Interviewer: The starting design is a 115-residue nanobody against a pyridoxamine 5-phosphate oxidase-related FMN-binding protein from a Deltaproteobacteria bacterium.

Target: MKRECLTKAAVLAEKGAYLLVTTAASNGYPHVAPAARLRLSSNEERVAVDAWFCPGTLENLKENEKVDLVVWDSTLDEGYQLLGKCQGVEDLALLNGYDASLSEKAGLPEVERRIQIRIEKVIPFQRGSHTDQEEC

Starting nanobody: QVQLVESGGGLVQAGGSLRLSCAASGFTFKIMQMAWYRQAPGKEREWVAAIDSSGGNTKYADSVKGRFTISRDNAKNTVYLQMNSLKPEDTAVYYCYVRLDRGYWGQGTQVTVSA

Folding the sequences together gives this model.
């Protein structure tokens, strides 16, 4: 996997491209959740995204660590699939001392989760090229 | 099924130490943040400590900072709470917690600190 393609995907996401997290159930059905703030780590293959309201994603990650991050900008006709494996899921509120027992009692909405992913493969795609099979 | 099983509680004199363990199963432990909570008699359950999936980032409630240490062993699917310099006010049932699609709690382990 070429670092330069991962960097291009991150730049595209920073410019406002759609960012989606795709996971799969054990039966093969995909689940998609919106995400934000694609971050590259100093580790060249690690990224993090922030996802809100993602219980289906977390249910899938119980048994299947594979993740596809989709970055897509229809105006630029530029897209990337970042294929990898989940390395960690952090509840940002809980790391800051948020009282989960109060949230559960009050029925408060989902909190934002940070999903860390080791990227194994980057597949660029575009409508104009009519292909999404070429690895970067 | 998600299971969290705490152990290591007991009776200890003030100033003493205990090490709690939480054995986890039924989910991919190594990717999940883990936490400890406690509940004293007649009080609300309160957060004690949290540790990220790698073990590299830890956070503590002010009341335990400097005395308690959370750690994990991802090969053993176990999270630990080392409790030093224990005080009578640390007396509580201690619970292991993970938030997946929802929150899951262990059965708890009693810690009693006598004066």
């Amino acid at each position: 996997m070429k670092r330069e393609c991962l960097t291009k995907a991150a730049v595209l996401a920073e410019k406002g491209a759609y960012l989606l997290v795709t996971t799969a159930a054990s039966n093969g059905y995909p689940h998609v959740a919106p995400a934000a703030r694609l971050r590259l780590s100093s580790n060249e293959e690690r990224v993090a995204v922030d996802a809100w309201f993602c219980p289906g994603t977390l249910e899938n990650l119980k048994e299947n660590e594979k993740v596809d991050l989709v970055v897509w900008d229809s105006t630029l006709d530029e897209g990337y699939q970042l294929l990898g494996k989940c390395q960690g899921v952090e509840d940002l509120a809980l790391l800051n001392g948020y009282d989960a027992s109060l949230s559960e009692k009050a029925g408060l909405p989902e909190v934002e989760r940070r999903i860390q992913i080791r990227i194994e493969k980057v597949i660029p795609f575009q409508r104009g090229s009519h292909t999404d099979q070429e690895e970067c | 099924q998600v299971q969290l099983v705490e152990s290591g509680g007991g009776l200890v004199q003030a100033g003493g130490s205990l090490r709690l363990s939480c054995a986890a199963s039924g989910f991919t432990f190594k990717i999940m943040q883990m936490a400890w909570y406690r509940q004293a008699p007649g009080k609300e359950r309160e957060w004690v400590a949290a540790i990220d999936s790698s073990g590299g980032n830890t956070k503590y409630a002010d009341s335990v900072k400097g005395r308690f240490t959370i750690s994990r062993d991802n090969a053993k699917n176990t999270v630990y709470l080392q409790m030093n310099s224990l005080k009578p006010e640390d007396t509580a049932v201690y619970y292991c917690y993970v938030r997946l699609d929802r929150g899951y709690w262990g059965q708890g382990t009693q810690v009693t600190v006598s004066a």

How does it sit?

Designer: Every structure and outcome here is computed, and none rests on a binding measurement. With each chain numbered sequentially, CDR1 lies along a target strand, where I31 and Q33 form backbone hydrogen bonds with the target's V89. In CDR3, R99 and D101 make salt bridges to target D91 and K62, respectively. CDR2 meets target E90 and L95, and framework Y37 touches target L94.

Interviewer: What does A50I+D101R do?

Designer: A50 in CDR2 grazes target L94, while D101 pairs with target K62 close to E59. The variant is predicted to bind worse than the start and has no reliable pose. Arginine may be repelled by that lysine, or isoleucine may crowd its site.

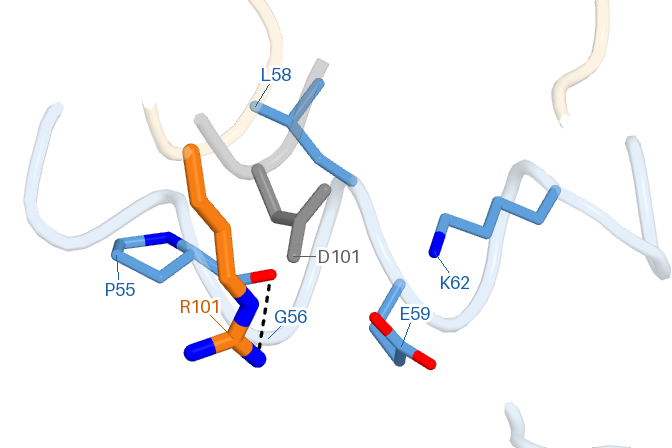
D101R near target P55, G56, L58, E59 and K62, with the old side chain gray, the new one orange and target residues blue. These views use one predicted model apiece and draw its polar contacts as dashes; only those that persist from model to model count as bonds in the text.

Interviewer: And D52H+R99T?

Designer: D52 in CDR2 lies against the like-charged target E90; R99 contacts target D91 and R113. Predicted binding is weaker, and the placement is uncertain. Threonine cannot keep the salt bridge, a plausible cost, though neither substitution is tested alone.

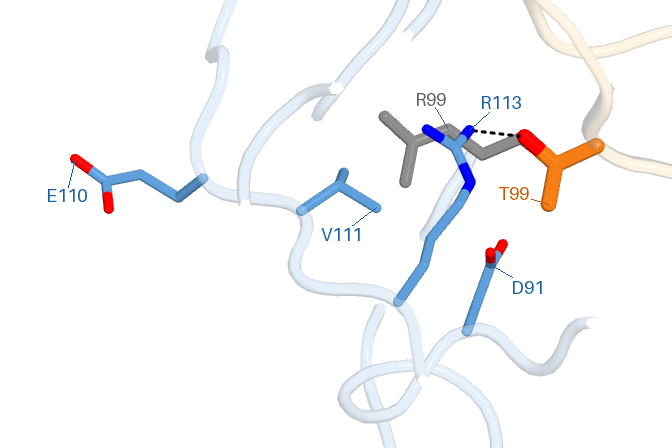
R99T beside target D91, E110, V111 and R113.

Interviewer: What about F27H?

Designer: F27 in CDR1 only brushes target K62. Histidine is predicted to diminish binding, leaving no dependable pose. So light a contact hardly explains that; perhaps the hydrophobic ring supports the loop.

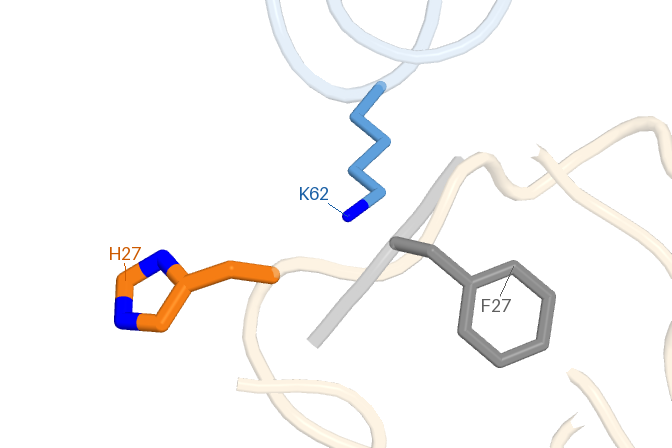
F27H near target K62, with the variant laid onto the parent's pose.

Interviewer: How does M32F+D101S fare?

Designer: M32 in CDR1 rests on target V89, and D101 sits between target K62 and E59. This variant is predicted to bind better and becomes the parent. F32 reaches target K62 as well as V89, while S101 touches target P55 and hydrogen-bonds to E59. Broader packing and relief of charge repulsion may together outweigh the lost salt bridge and the backbone hydrogen bonds lost at binder Q33 and R99.

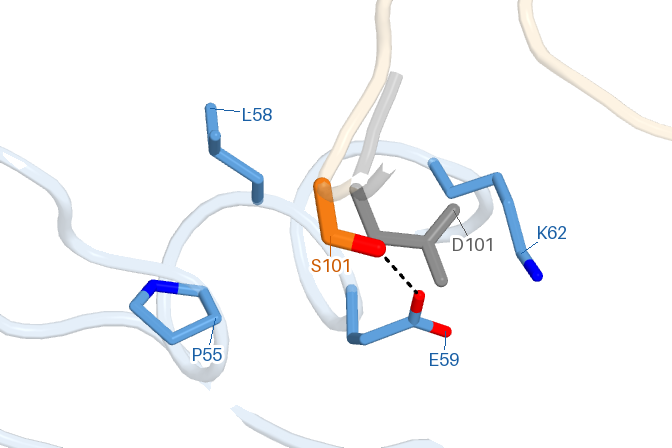
D101S among target P55, L58, E59 and K62.

Interviewer: What happens with F32N+Y97N?

Designer: F32 lies on target K62 and V89, and Y97 in CDR3 on target L94. Predicted binding is far weaker than the parent's, with no trustworthy placement. Small polar amides probably cannot cover the nonpolar surface that these rings bury.

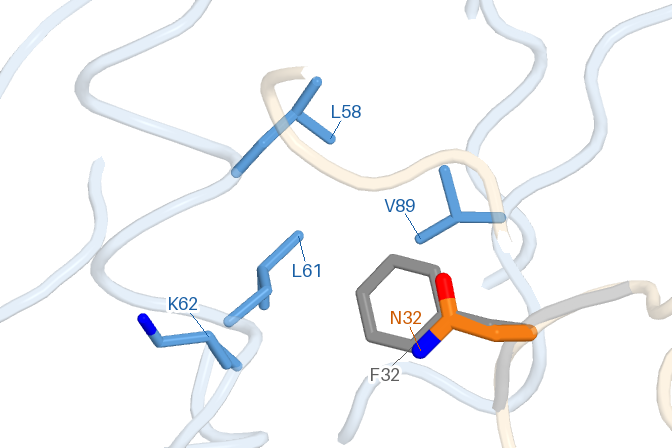
F32N superimposed on the parent's pose, with target L58, L61, K62 and V89.

Interviewer: And A35D+S53D?

Designer: A35 in CDR1 touches target L94; S53 in CDR2 hydrogen-bonds to target E90 and the Q87 backbone. The pair is predicted to diminish binding sharply, and the pose is unresolved. One carboxylate would face a leucine and the other a glutamate, so either could be responsible.

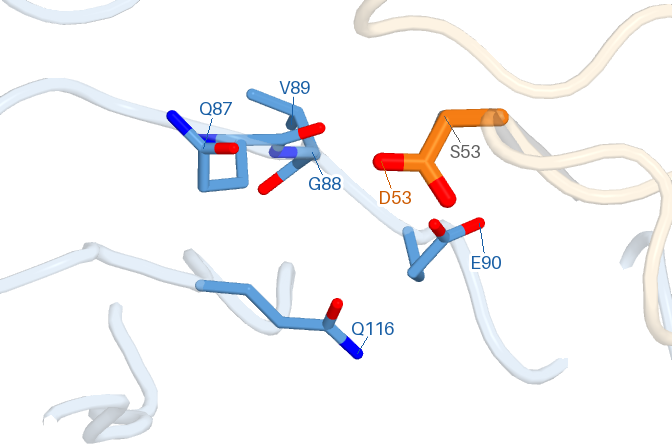
S53D laid onto the parent's pose, near target Q87, G88, V89, E90 and Q116.

Interviewer: What comes of F27W+T28Y+F32W?

Designer: All three CDR1 residues contact target K62, T28 through hydrogen bonds to its backbone, and F32 also touches target V89. Predicted binding is stronger, making this the parent. W27 stays on K62, and Y28 keeps the backbone pairing while reaching target E65, although binder K30 loses its salt bridge there. W32 spans target L58, L61, K62 and V89. Larger rings plausibly cover this surface more fully, but their shares cannot be separated.

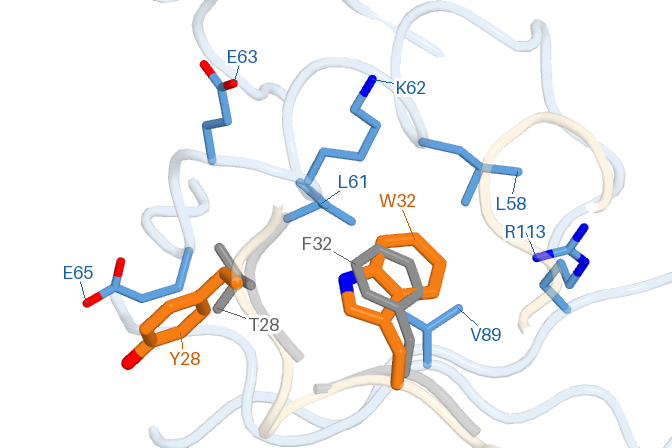
F32W and T28Y with target L58, L61, K62, E63, E65, V89 and R113.

Interviewer: How about S53L+G103Y?

Designer: S53 hydrogen-bonds to the target's Q87 backbone, and G103 in CDR3 skims target E104. The variant is predicted to bind much worse, without a clear pose. Leucine lacks the hydroxyl, and either bulky replacement might not fit.

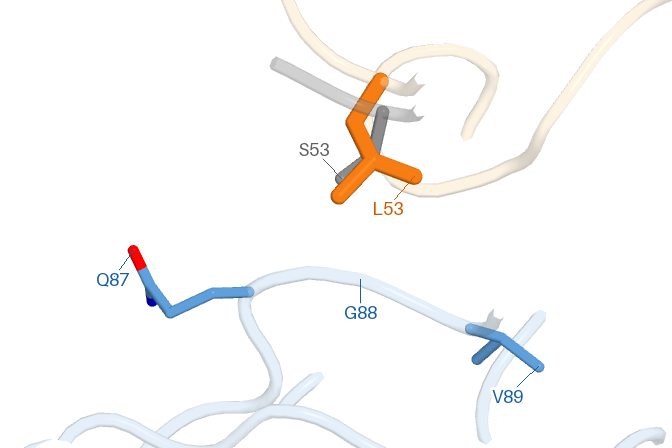
S53L beside target Q87, G88 and V89.

Interviewer: What does W32M do alone?

Designer: W32 covers target L58, L61, K62 and V89. Restoring methionine is predicted to diminish binding greatly, and no reliable pose emerges. The starting design does dock with methionine, but in this parent a flexible chain seems a poor replacement for the broad, rigid indole.

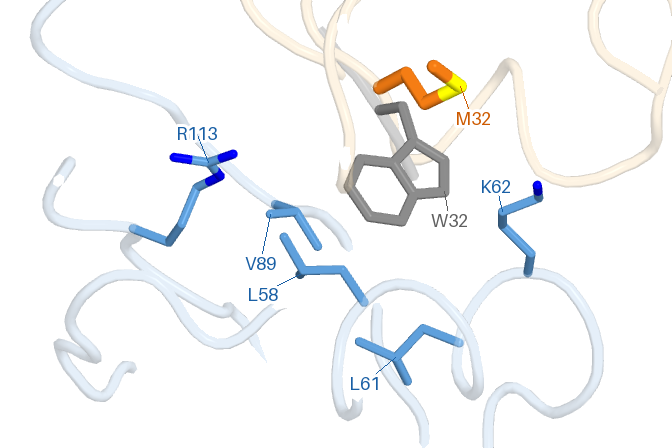
W32M among target L58, L61, K62, V89 and R113.

Interviewer: And W27F+R99H+S101P?

Designer: W27 touches target K62, R99 engages target D91 and R113, and S101 meets target P55 and E59. Predicted binding is weaker. F27 hardly reaches K62, H99 hydrogen-bonds to D91 and R113 without the salt bridge, and P101 lies against target L58, E59 and K62 without serine's hydrogen bond. Any of those losses could contribute.

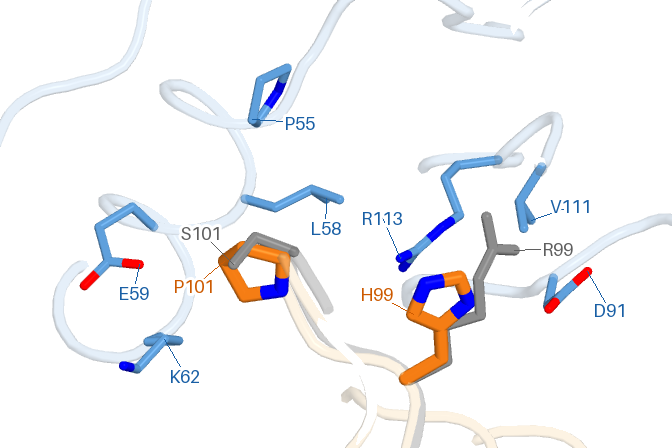
R99H and S101P with target P55, L58, E59, K62, D91, V111 and R113.

Interviewer: What about I51W?

Designer: I51 in CDR2 has only glancing contact with target L95. The variant is predicted to bind far worse and cannot be placed with confidence. The contacts offer little explanation, but this position usually faces the nanobody's core, where tryptophan could distort the loop.

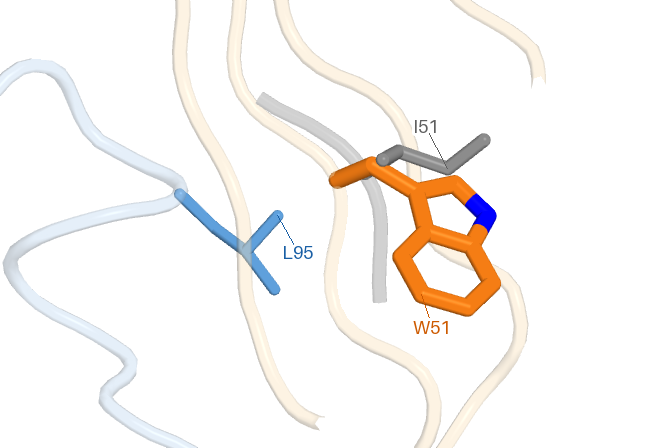
I51W overlaid on the parent's pose, near target L95.

Interviewer: How does Y28T+W32F+S101D compare?

Designer: Y28 contacts target K62 and E65, W32 the patch around target L58 and V89, and S101 target P55 and E59. With these earlier residues restored, predicted binding is weaker. T28 gains hydrogen bonds to the target backbone, but F32 touches only target L61 and V89. D101 regains its salt bridge to target K62 while sitting near E59. Reduced packing and renewed repulsion may outweigh the gains.

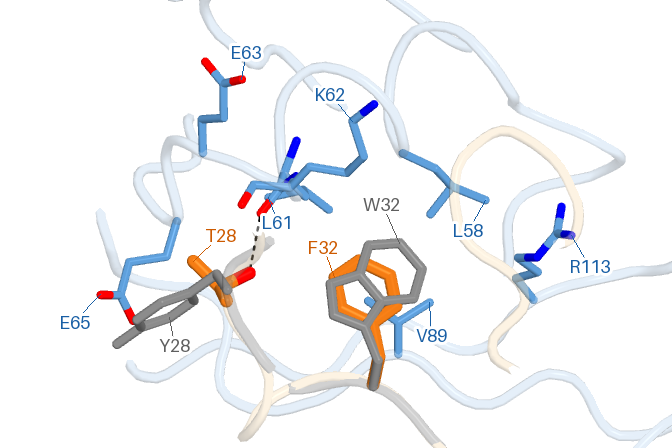
Y28T and W32F with target L58, L61, K62, E63, E65, V89 and R113.

Interviewer: What does Q33N do?

Designer: Q33 in CDR1 lies against target E90, D91 and L95, hydrogen-bonding to the D91 backbone. Asparagine is predicted to boost binding greatly, and this variant becomes the parent. N33 keeps those contacts and adds a hydrogen bond to E90. Binder I31 now rests on target G88 and V89, and the binder's S53 backbone bonds to E90. The shorter amide seems to let both loops settle against the strand.

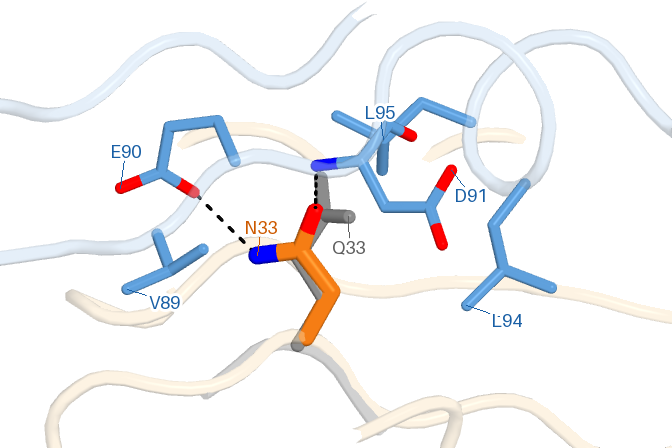
Q33N among target V89, E90, D91, L94 and L95.

Interviewer: And W27Q+I31V+K59F?

Designer: W27 touches target K62, I31 runs along target C86 to V89, and K59 in CDR2 rests on target L95. Predicted binding is much weaker, with no credible pose. Losing the ring or trimming isoleucine could loosen CDR1, though F59 may also contribute.

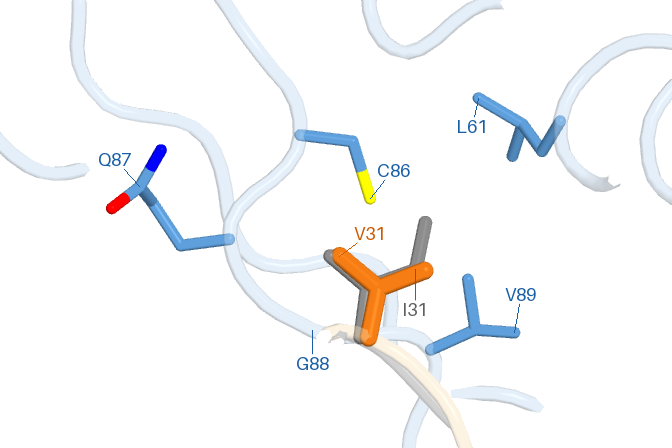
I31V laid onto the parent's pose, with target L61, C86, Q87, G88 and V89.

Interviewer: What happens with D52G?

Designer: D52 touches target L95 and sits near the negative charge of target E90. Glycine is predicted to bind worse, despite removing that repulsion. It scarcely reaches L95, and binder I31 and N33 lose some packing on the strand. Aspartate may help hold the neighboring loops in shape, which flexible glycine would do poorly.

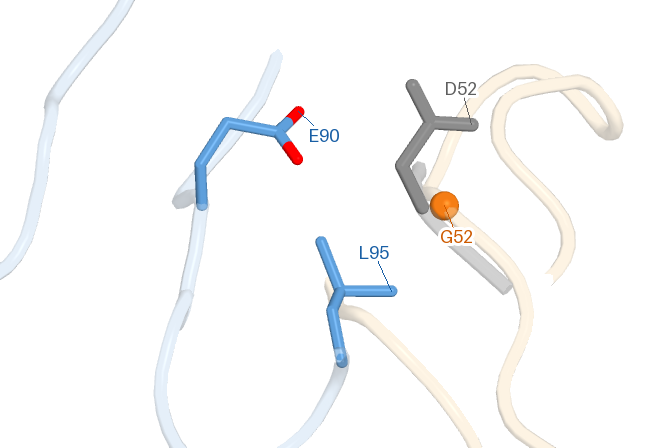
D52G beside target E90 and L95.

Interviewer: How about K30N+W32V+L100Y?

Designer: K30 in CDR1 grazes target Q87, W32 covers the patch around target V89, and L100 in CDR3 contacts target K62 and R113. The combination is predicted to diminish binding severely. N30 remains peripheral, V32 just brushes V89, and binder Y28 loses its backbone pairing and packing. Y100 reaches target L58, K62 and V89, but apparently cannot stand in for the tryptophan.

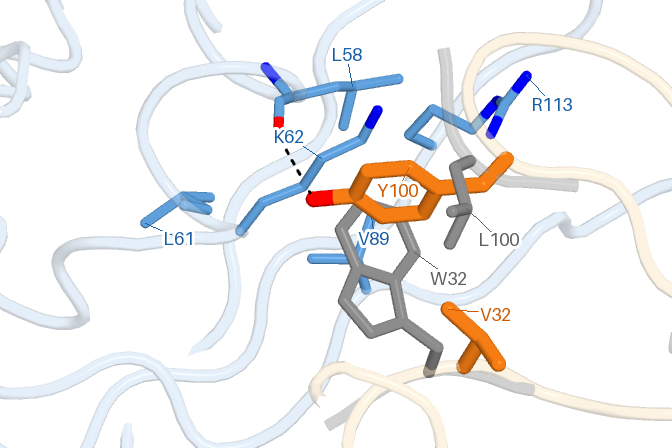
L100Y and W32V with target L58, L61, K62, V89 and R113.

Interviewer: And Y28F+S101K+G103R?

Designer: Y28 hydrogen-bonds to target E65 and binder S101 to target E59, while G103 lightly touches target E104. Predicted binding is far weaker. F28 keeps its packing and backbone pairing, K101 touches only target P55, and R103 hydrogen-bonds to the target's own S101. Losing both hydroxyl bonds to glutamates may cost more than that contact returns.

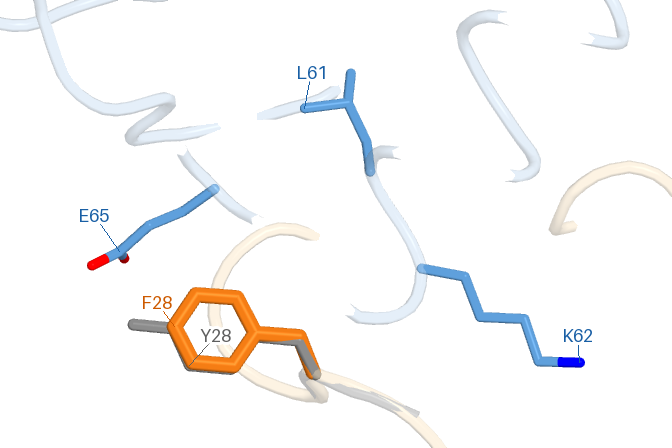
Y28F near target L61, K62 and E65.

Interviewer: Which design comes out best overall?

Designer: The one carrying F27W+T28Y+M32W+Q33N+D101S. It is predicted to bind far better than the start, with a confidently modelled interface.

Final nanobody: QVQLVESGGGLVQAGGSLRLSCAASGWYFKIWNMAWYRQAPGKEREWVAAIDSSGGNTKYADSVKGRFTISRDNAKNTVYLQMNSLKPEDTAVYYCYVRLSRGYWGQGTQVTVSA

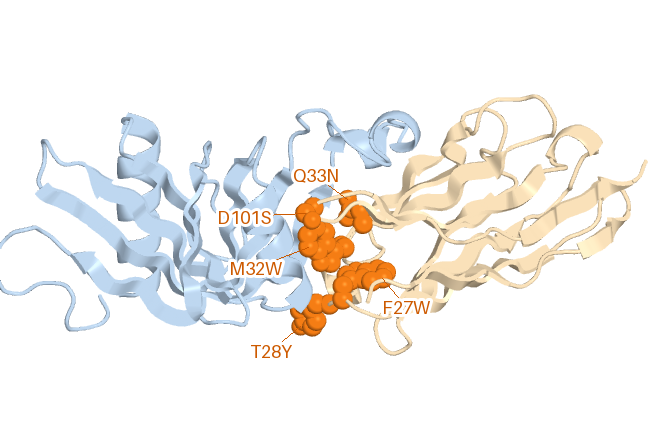
The whole final complex, with the target pale blue, the binder pale orange and side chains that differ from the start as orange spheres.

Interviewer: So what does this target want from a binder?

Designer: The predictions favor a CDR1 fitted closely against the target's strand and neighboring helix. The clearest evidence is for tryptophan at 32, covering target L58, L61, K62 and V89, and a short amide at 33, bonding to target E90 and the D91 backbone. Beside them, I31 pairs with the strand.

With support mainly from combined substitutions, they also favor a large aromatic at 27, tyrosine at 28 and serine at 101 offering hydroxyls to target glutamates, and arginine at 99 facing target D91. The target's L94 and L95 stay covered by the binder's small A35 and A50 and aromatic Y37 and Y97.

The changes to avoid are shrinking binder position 32, histidine at 27, tryptophan at 51 and glycine at 52. Variants with an acid at 35 or 53, or added bulk at 53 or 103, are also predicted to bind worse. So are both with a positive charge at 101, which suggests that the site between target E59 and K62 suits a small, neutral hydrogen-bond donor.